Designing a minibinder for UDP-glucose 4-epimerase

The target is UDP-glucose 4-epimerase from Burkholderiaceae.

Target sequence: MNLSGRVNEGNGNWSVTAKTHEAEGGFICQINVTARNLHGDFTHEFKDSHIFIAEQDAVLHGLREGMIWIDLEISRTIRV

Starting binder: MSKKEKQIEELKKEALEIAEEHIEMAEEVLKSGILKKYGIKKVEFKTPLARLIIYRSGEVYGDIDLTEEYNKILN

Predicted complex (target, then binder):
């Protein structure tokens, strides 16, 4: 692993971590998402398919993808 | 939806908005090249609700703490 990024909600409601890996032609990002909602706790780990030339772009992308998942989980919790 | 439930929902949305702002700020800072140009290893943005650290390497760490705001609603 080369670089890491993280955005954390300090009350334990969610966090997203992005870690880069070298791949042919660039860098990919492995994303770890944790969240807590009305149905319980969940953790998801996945790799995004995009390959980035700049490693920092992989980190930023991973954080954004993780936040998409978090937003969806939060939306499921608050939708009537 | 109760008043407390609506307030909690708004806090959760605020945390998501802060997180999005952190990612946008990190992108802006890193793409500007200012950290590399001036030899700055990291920059920190801190407010009462959140902290963001951006490293010249491209590593990014954001922490959002709304504990006091939640306690005001729940207690």
């Amino acid at each position: 692993m080369n670089l890491s990024g993280r955005v954390n909600e300090g009350n334990g409601n969610w966090s997203v971590t992005a870690k880069t890996h070298e791949a042919e032609g660039g860098f990919i990002c492995q994303i770890n998402v944790t969240a807590r909602n009305l149905h319980g706790d969940f953790t998801h780990e996945f790799k995004d398919s995009h390959i980035f030339i700049a490693e920092q772009d992989a980190v930023l992308h991973g954080l954004r993808e993780g936040m998409i998942w978090i937003d969806l989980e939060i939306s499921r919790t608050i939708r009537v | 939806m109760s008043k407390k439930e609506k307030q909690i929902e708004e806090l959760k949305k605020e945390a998501l908005e802060i997180a999005e702002e952190h990612i946008e700020m990190a992108e802006e800072v890193l793409k500007s090249g200012i950290l590399k140009k001036y030899g700055i290893k990291k920059v920190e943005f801190k407010t009462p609700l959140a902290r963001l650290i951006i490293y010249r390497s491209g590593e990014v760490y954001g922490d959002i703490d709304l504990t006091e705001e939640y306690n005001k609603i729940l207690n």

All structures and outcomes here are computed predictions about the binding interface, not measurements.

Is the effect of the binder substitutions E5Q and V43F on predicted affinity positive, negative, or null? Positive, so this candidate becomes the incumbent, the design on which further substitutions are made. In the binder's first helix, Glu5 has no lasting target contact, whereas Gln5 rests against target Leu38. Binder Lys12 also gains contact with target Ile74. Position 43, in the first strand, stays off the interface, and neither substitution can be credited alone.

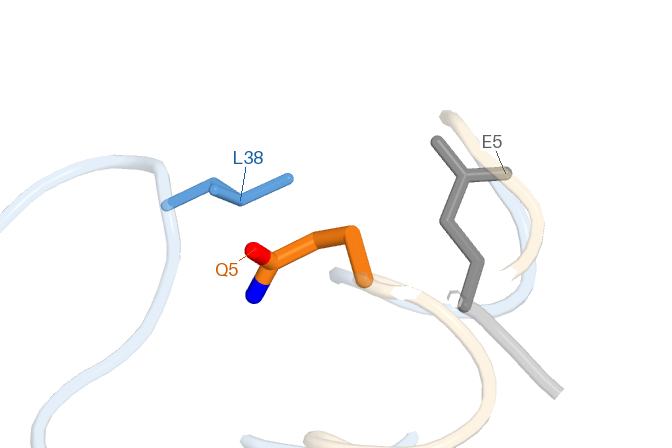
E5Q beside target Leu38, with the old side chain in gray, the new one in orange and the target residue in blue. Only one of the repeated predictions is pictured each time, with dashes for its possible hydrogen bonds; the text follows the consensus of the predictions, so the two can differ.

What is the binding consequence of E27R with Y70N? Predicted binding is reduced, and the incumbent stays. Binder Glu27 forms a salt bridge with target Arg64; Arg27 keeps the contact with target Leu60 but puts a like charge near Arg64. Binder Tyr70 hydrogen-bonds to target Glu9 and Asn13 and lies against Asn11, while the shorter Asn70 only grazes Asn11. Either loss could explain the decline.

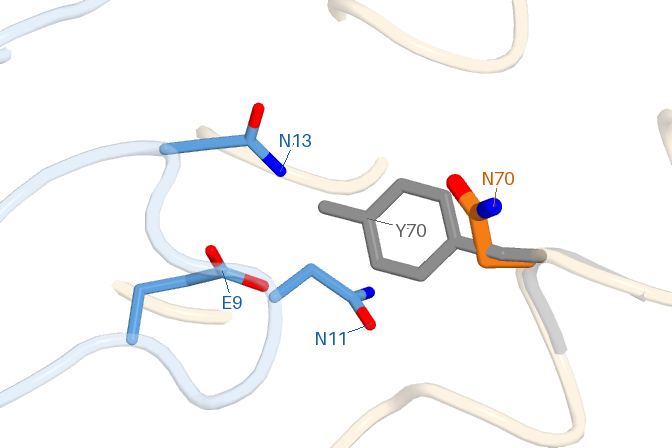
Y70N with target Glu9, Asn11 and Asn13.

Which direction does predicted affinity move with M1F and D63N? Upward, and both are kept. Binder Met1 touches target Thr77 and Ile78, but Phe1 finds no stable partner. Binder Asn63, like Asp63 in the incumbent, only brushes target Asn8, Glu9 and Gly10, and binder Tyr61 loses contact with target Arg6. These contacts do not explain the gain.

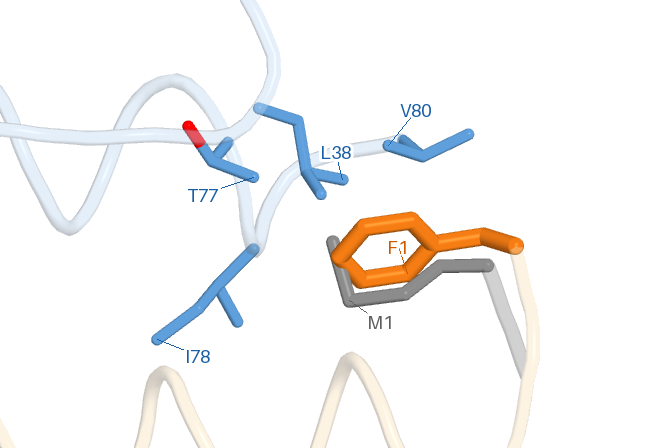
M1F with target Leu38, Thr77, Ile78 and Val80.

Suppose F1M, Y38K and I40L are introduced. What happens to binding? It is predicted to improve, and all three carry forward. The restored binder Met1 meets target Leu38, a hydrophobic contact that Phe1 lacks. Binder positions 38 and 40 have no consistent target contact before or after. The methionine may help, but so may indirect effects of the other two.

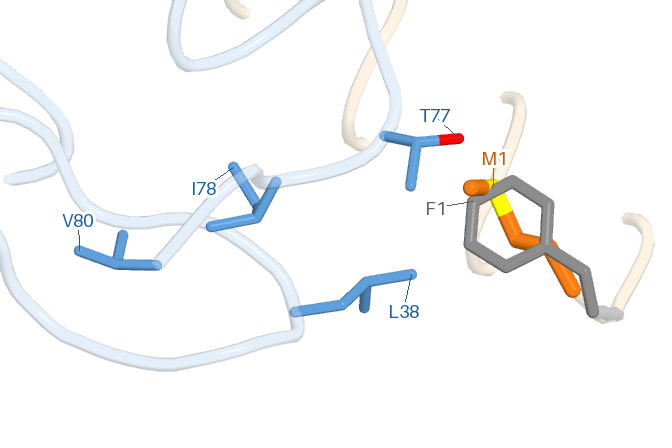
F1M with target Leu38, Thr77, Ile78 and Val80.

Is the predicted effect of Q5E positive, negative, or null? Essentially null, so the incumbent keeps Gln5. Glutamine and glutamate are similar in size, and both lie against target Leu38. Charge seems to matter little here, which cautions against crediting the first candidate's gain to E5Q.

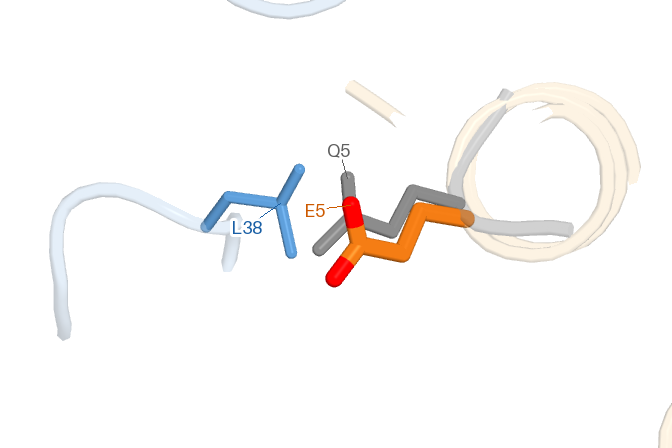
Q5E beside target Leu38.

What do E27K and V60E together mean for binding? Reduced binding is predicted, and neither is kept. Binder Val60, in the third strand, makes backbone hydrogen bonds with target Ser4 and Arg6 and sets its side chain against target Leu63. Glu60 loses all of this, plausibly because a charge suits that hydrophobic spot poorly. Binder Lys27 still touches target Leu60 but cannot form the salt bridge to Arg64. The binder shifts, and its Glu59 lets go of target Leu3 and Ser4.

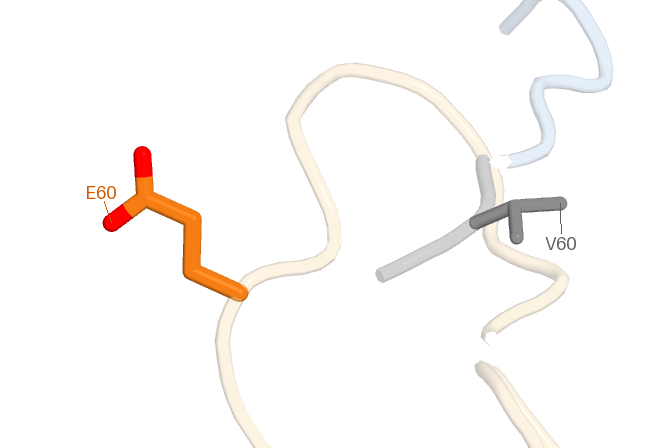
V60E, with the old binder laid onto the new pose and no target residue near enough to draw.

Which way does predicted affinity move with R56M? Sharply downward, leaving the incumbent in place. Binder Arg56 sits in a loop without a regular target partner, yet with Met56 the binder cannot be placed reliably on the target. Direct contacts offer no explanation; the arginine may support the binder's own fold.

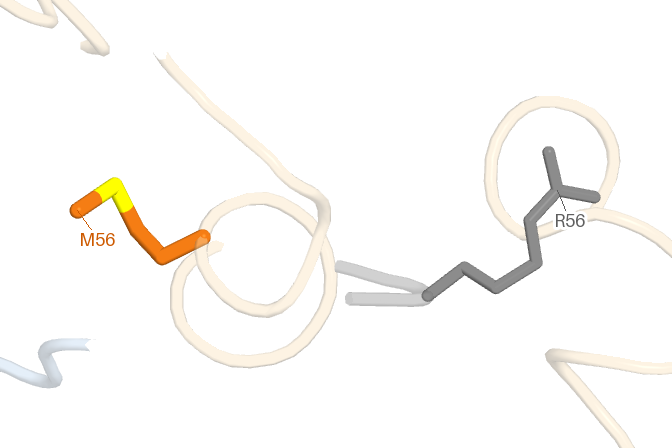
R56M laid onto the earlier design's pose, with no target residue near enough to draw.

If the binder receives Q5I and G58A, what happens to binding? It is predicted to weaken greatly, with no dependable bound arrangement, and both are dropped. In the incumbent, Gln5 touches target Leu38, while Gly58 in the third strand skims target Leu3, Gln56 and Val59. An added methyl group could crowd that spot or disfavor a backbone shape that glycine allows, but Q5I may also contribute.

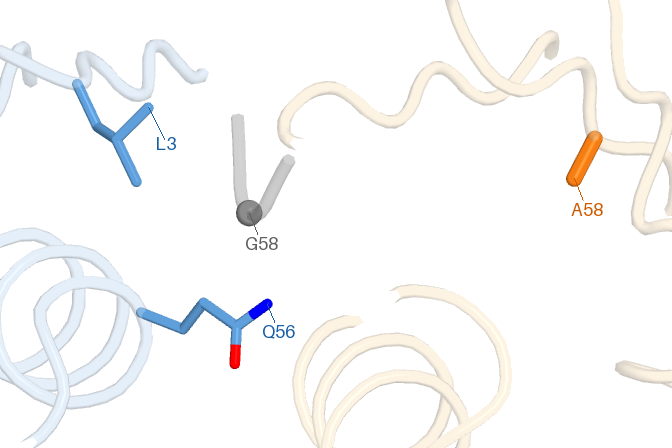
G58A laid onto the earlier design's pose, with target Leu3 and Gln56.

Is the combined effect of E9I, V60S and I64V on predicted affinity positive, negative, or null? Strongly negative, so the incumbent stands. Binder Glu9 only brushes target Arg36, Asn37, Leu38 and Ile74, whereas Ile9 settles against target Thr77 and Ile78. However, the pose shifts and the strand pairing suffers: binder position 60 loses its backbone bonds to target Ser4 and Arg6, and position 64 loses those to target Asn8 and Gly10. The new hydrophobic contacts apparently cannot compensate.

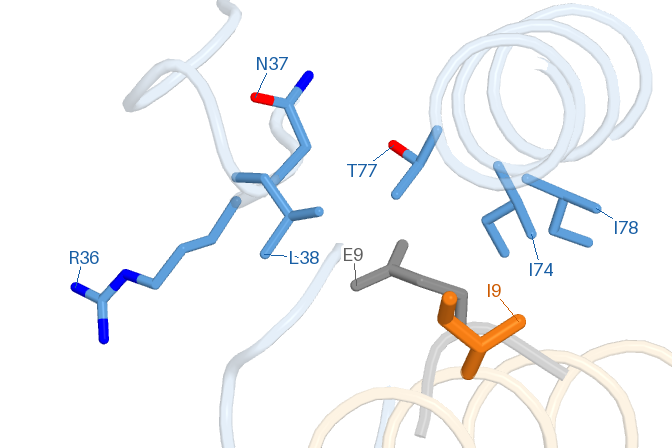
E9I with target Arg36, Asn37, Leu38, Ile74, Thr77 and Ile78.

What is the binding consequence of L16W, L30T and V60L? Predicted binding is greatly reduced, no convincing pose emerges, and the candidate is discarded. Binder Leu16 nestles among target Trp14, Met67, Ile70 and Asp71, where tryptophan may be too bulky. Binder Leu30 meets target Gln56, and binder Val60 meets target Leu63. Threonine generally suits a helix less well than leucine, and leucine suits a strand less well than valine, so any of the three could be responsible.

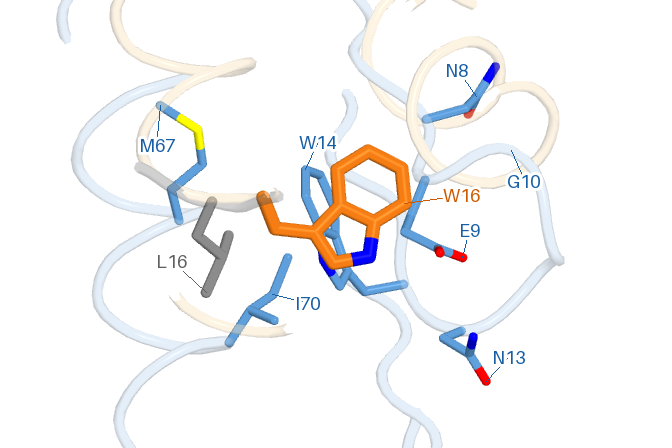
L16W laid onto the earlier design's pose, with target Asn8, Glu9, Gly10, Asn13, Trp14, Met67 and Ile70.

Where does predicted affinity go with I23E and I64Y? Far downward, without a trustworthy pose, and neither is retained. Binder Ile23 lies against target Leu63 and Arg64. Glutamate might pair with the arginine, but it would also bring a charge up against the leucine. Binder Ile64 pairs through its backbone with target Asn8 and Gly10, which a large ring could disturb. The two effects cannot be separated.

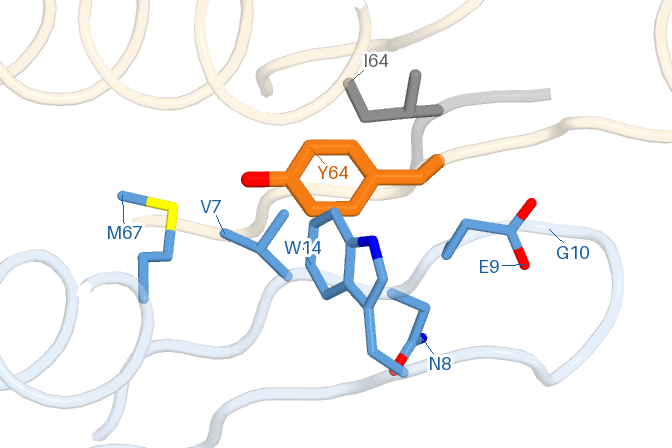
I64Y laid onto the earlier design's pose, with target Val7, Asn8, Glu9, Gly10, Trp14 and Met67.

Suppose E9P is introduced into the binder. What happens to binding? It is expected to weaken greatly, so Glu9 stays. Pro9 contacts target Ile78 in place of glutamate's glancing contacts, but binder Met1 and Gln5 both leave target Leu38, and binder Tyr70 loses its hydrogen bond to target Glu9. Proline lacks the backbone amide hydrogen that a helix uses, so it probably distorts the first helix.

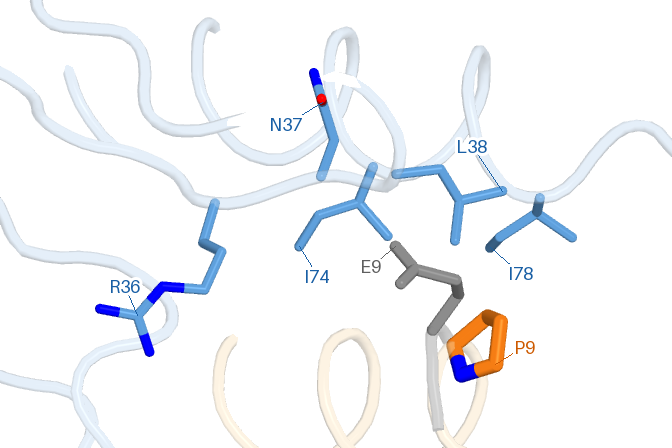
E9P with target Arg36, Asn37, Leu38, Ile74 and Ile78.

Is the effect of G62M on predicted affinity positive, negative, or null? Positive, and this candidate becomes the incumbent. Binder Gly62, in the third strand, makes backbone hydrogen bonds with target Arg6 and Asn8. Met62 preserves them and lays a flexible hydrophobic side chain against target Val7, likely filling space that glycine leaves empty. Binder Glu9 also gains contact with target Thr77. Here the gain belongs to a single substitution.

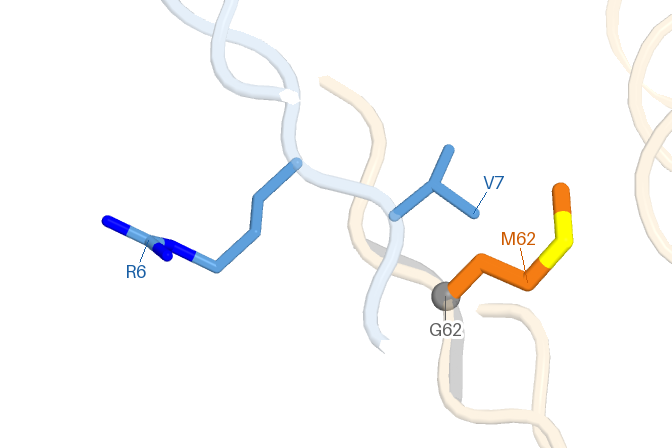
G62M with target Arg6 and Val7.

How does binding fare with M1Y, A15Y and V60Y? It is much reduced in the prediction, and the incumbent remains. Binder Ala15 rests on target Trp14, while Tyr15 instead touches target Glu9 and hydrogen-bonds to Asn11 in a shifted pose. Binder Tyr1 loses methionine's contacts with target Thr77 and Ile78, and binder Tyr60 loses both the strand pairing and the contact with target Leu63. The rings at 15 or 60 may be too large for the original fit.

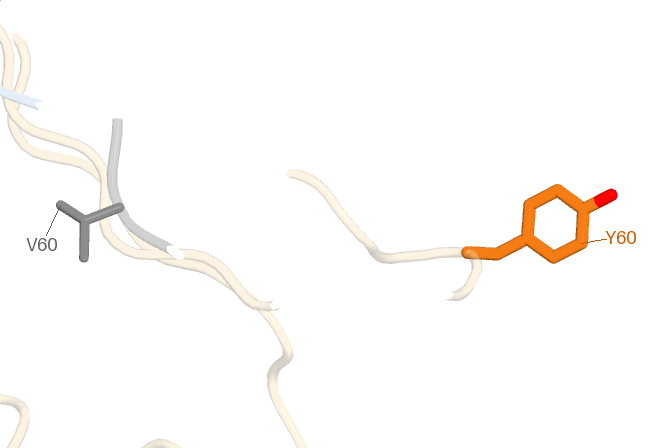
V60Y, with the old binder laid onto the new pose and no target residue near enough to draw.

Which direction does predicted affinity move with K13L, K31R and I64N? Steeply downward, so none is kept. Binder Lys13 forms a salt bridge with target Asp71 and a hydrogen bond with Ser75, which Leu13 trades for contact with target Ile74 and Ile78. Binder position 31 merely moves its light touch from target Gln56 to Asp57. Binder Asn64 loses the backbone bonds to target Asn8 and Gly10, which pair instead with binder Arg51 and Leu49 as the pose shifts. That alternative pairing appears to be a poor replacement.

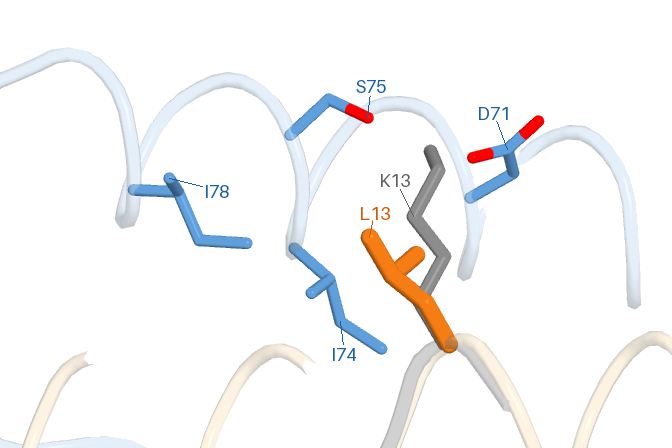
K13L with target Asp71, Ile74, Ser75 and Ile78.

Suppose Q5E is made with Met62 now present. What happens to binding? Little change is predicted, and Gln5 is retained. Either residue contacts target Leu38, again suggesting that this site tolerates both amide and acid.

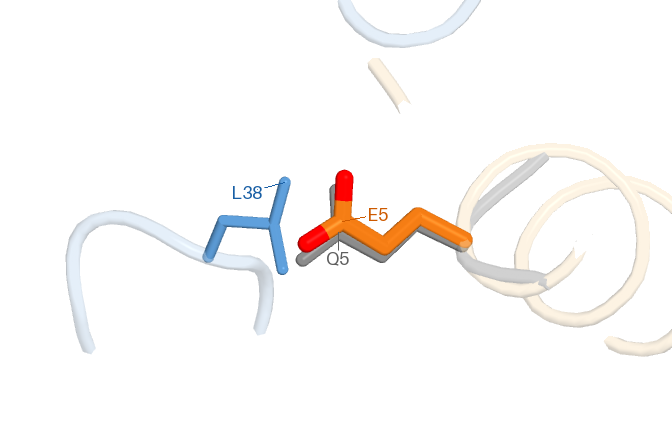
Q5E next to target Leu38.

Are A19L and E20Q together positive, negative, or null for predicted affinity? Negative, and the incumbent holds. Binder Ala19 and Glu20, in the first helix, both lie against target Met67. The candidate adopts a different pose, with Leu19 skimming target Val7, Leu60 and Leu63, and Gln20 meeting target Leu60. Leucine may not fit where alanine does, although its effect is not isolated.

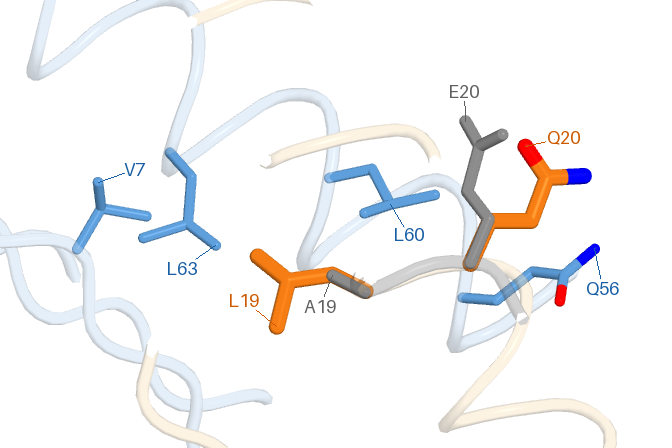
A19L and E20Q, with the old binder laid onto the new pose and target Val7, Gln56, Leu60 and Leu63 drawn.

What is the binding consequence of Q5E, M62I and N63D? Predicted binding is reduced, and the candidate is set aside. Binder Asp63 gains a salt bridge to target Arg6 and a hydrogen bond to Asn8. However, binder Ile62 pairs with target Ser4 and Arg6 instead of Arg6 and Asn8, and lacks the Val7 contact. Binder Ile64 loses its backbone bond to target Gly10, and binder Glu5 leaves target Leu38. The strand seems to slip out of register, at a cost the new salt bridge does not repay.

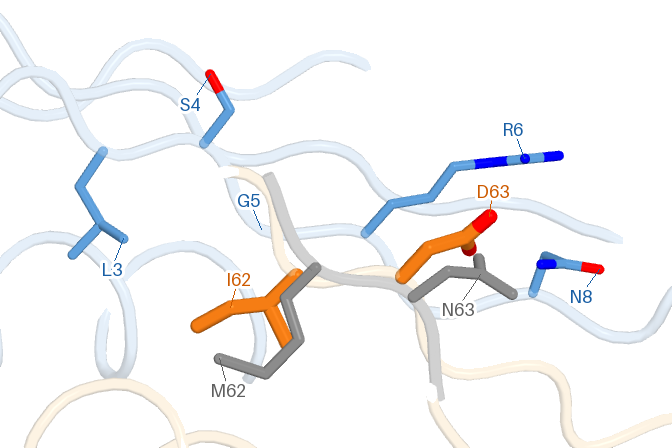
M62I and N63D, with the old binder laid onto the new pose and target Leu3, Ser4, Gly5, Arg6 and Asn8 drawn.

The best design overall is therefore the incumbent carrying E5Q, Y38K, I40L, V43F, G62M and D63N. It is predicted to bind far better than the starting binder, and its interface is modelled with confidence.

Final binder: MSKKQKQIEELKKEALEIAEEHIEMAEEVLKSGILKKKGLKKFEFKTPLARLIIYRSGEVYMNIDLTEEYNKILN

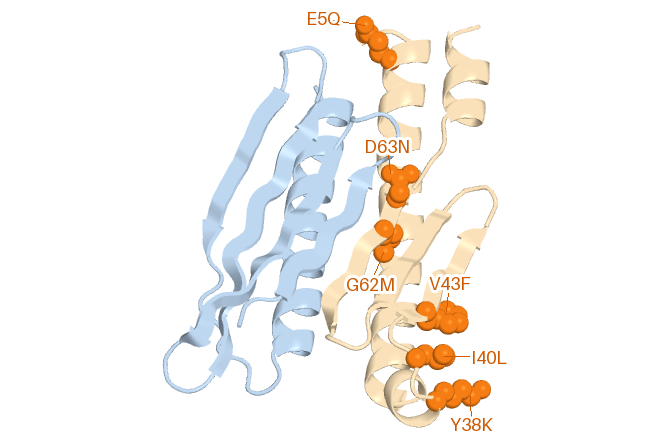
The whole final complex, with the target in pale blue, the binder in pale orange and side chains that differ from the start as orange spheres.

For this target, the predictions favor a binder strand paired in register with the target's Ser4 to Gly10 stretch. Binder Val60, Met62 and Ile64 supply the backbone bonds, with a compact hydrophobic side chain at 60 for target Leu63 and a flexible one at 62 for target Val7. On either side, binder Glu59 hydrogen-bonds to target Ser4, and binder Thr67 and Tyr70 engage the target's loop around Asn11.

They also favor a continuous first helix that presents binder Leu16, Ile23 and the small Ala15 and Ala19 to the hydrophobic surface of target Trp14, Leu63 and Met67. Complementary charges flank that patch: binder Lys13 for target Asp71, and binder Glu27 for target Arg64. Binder position 5 accepts glutamine or glutamate.

The clearest things to avoid in the binder, each tested alone, are proline at 9 and methionine in place of Arg56. Less certainly, because the substitutions come in groups, the predictions disfavor replacing Val60 or Ile64, enlarging positions 15, 16, 19 or 58, putting a charge at 23, reversing the charge at 27, and giving up Lys13 or Tyr70.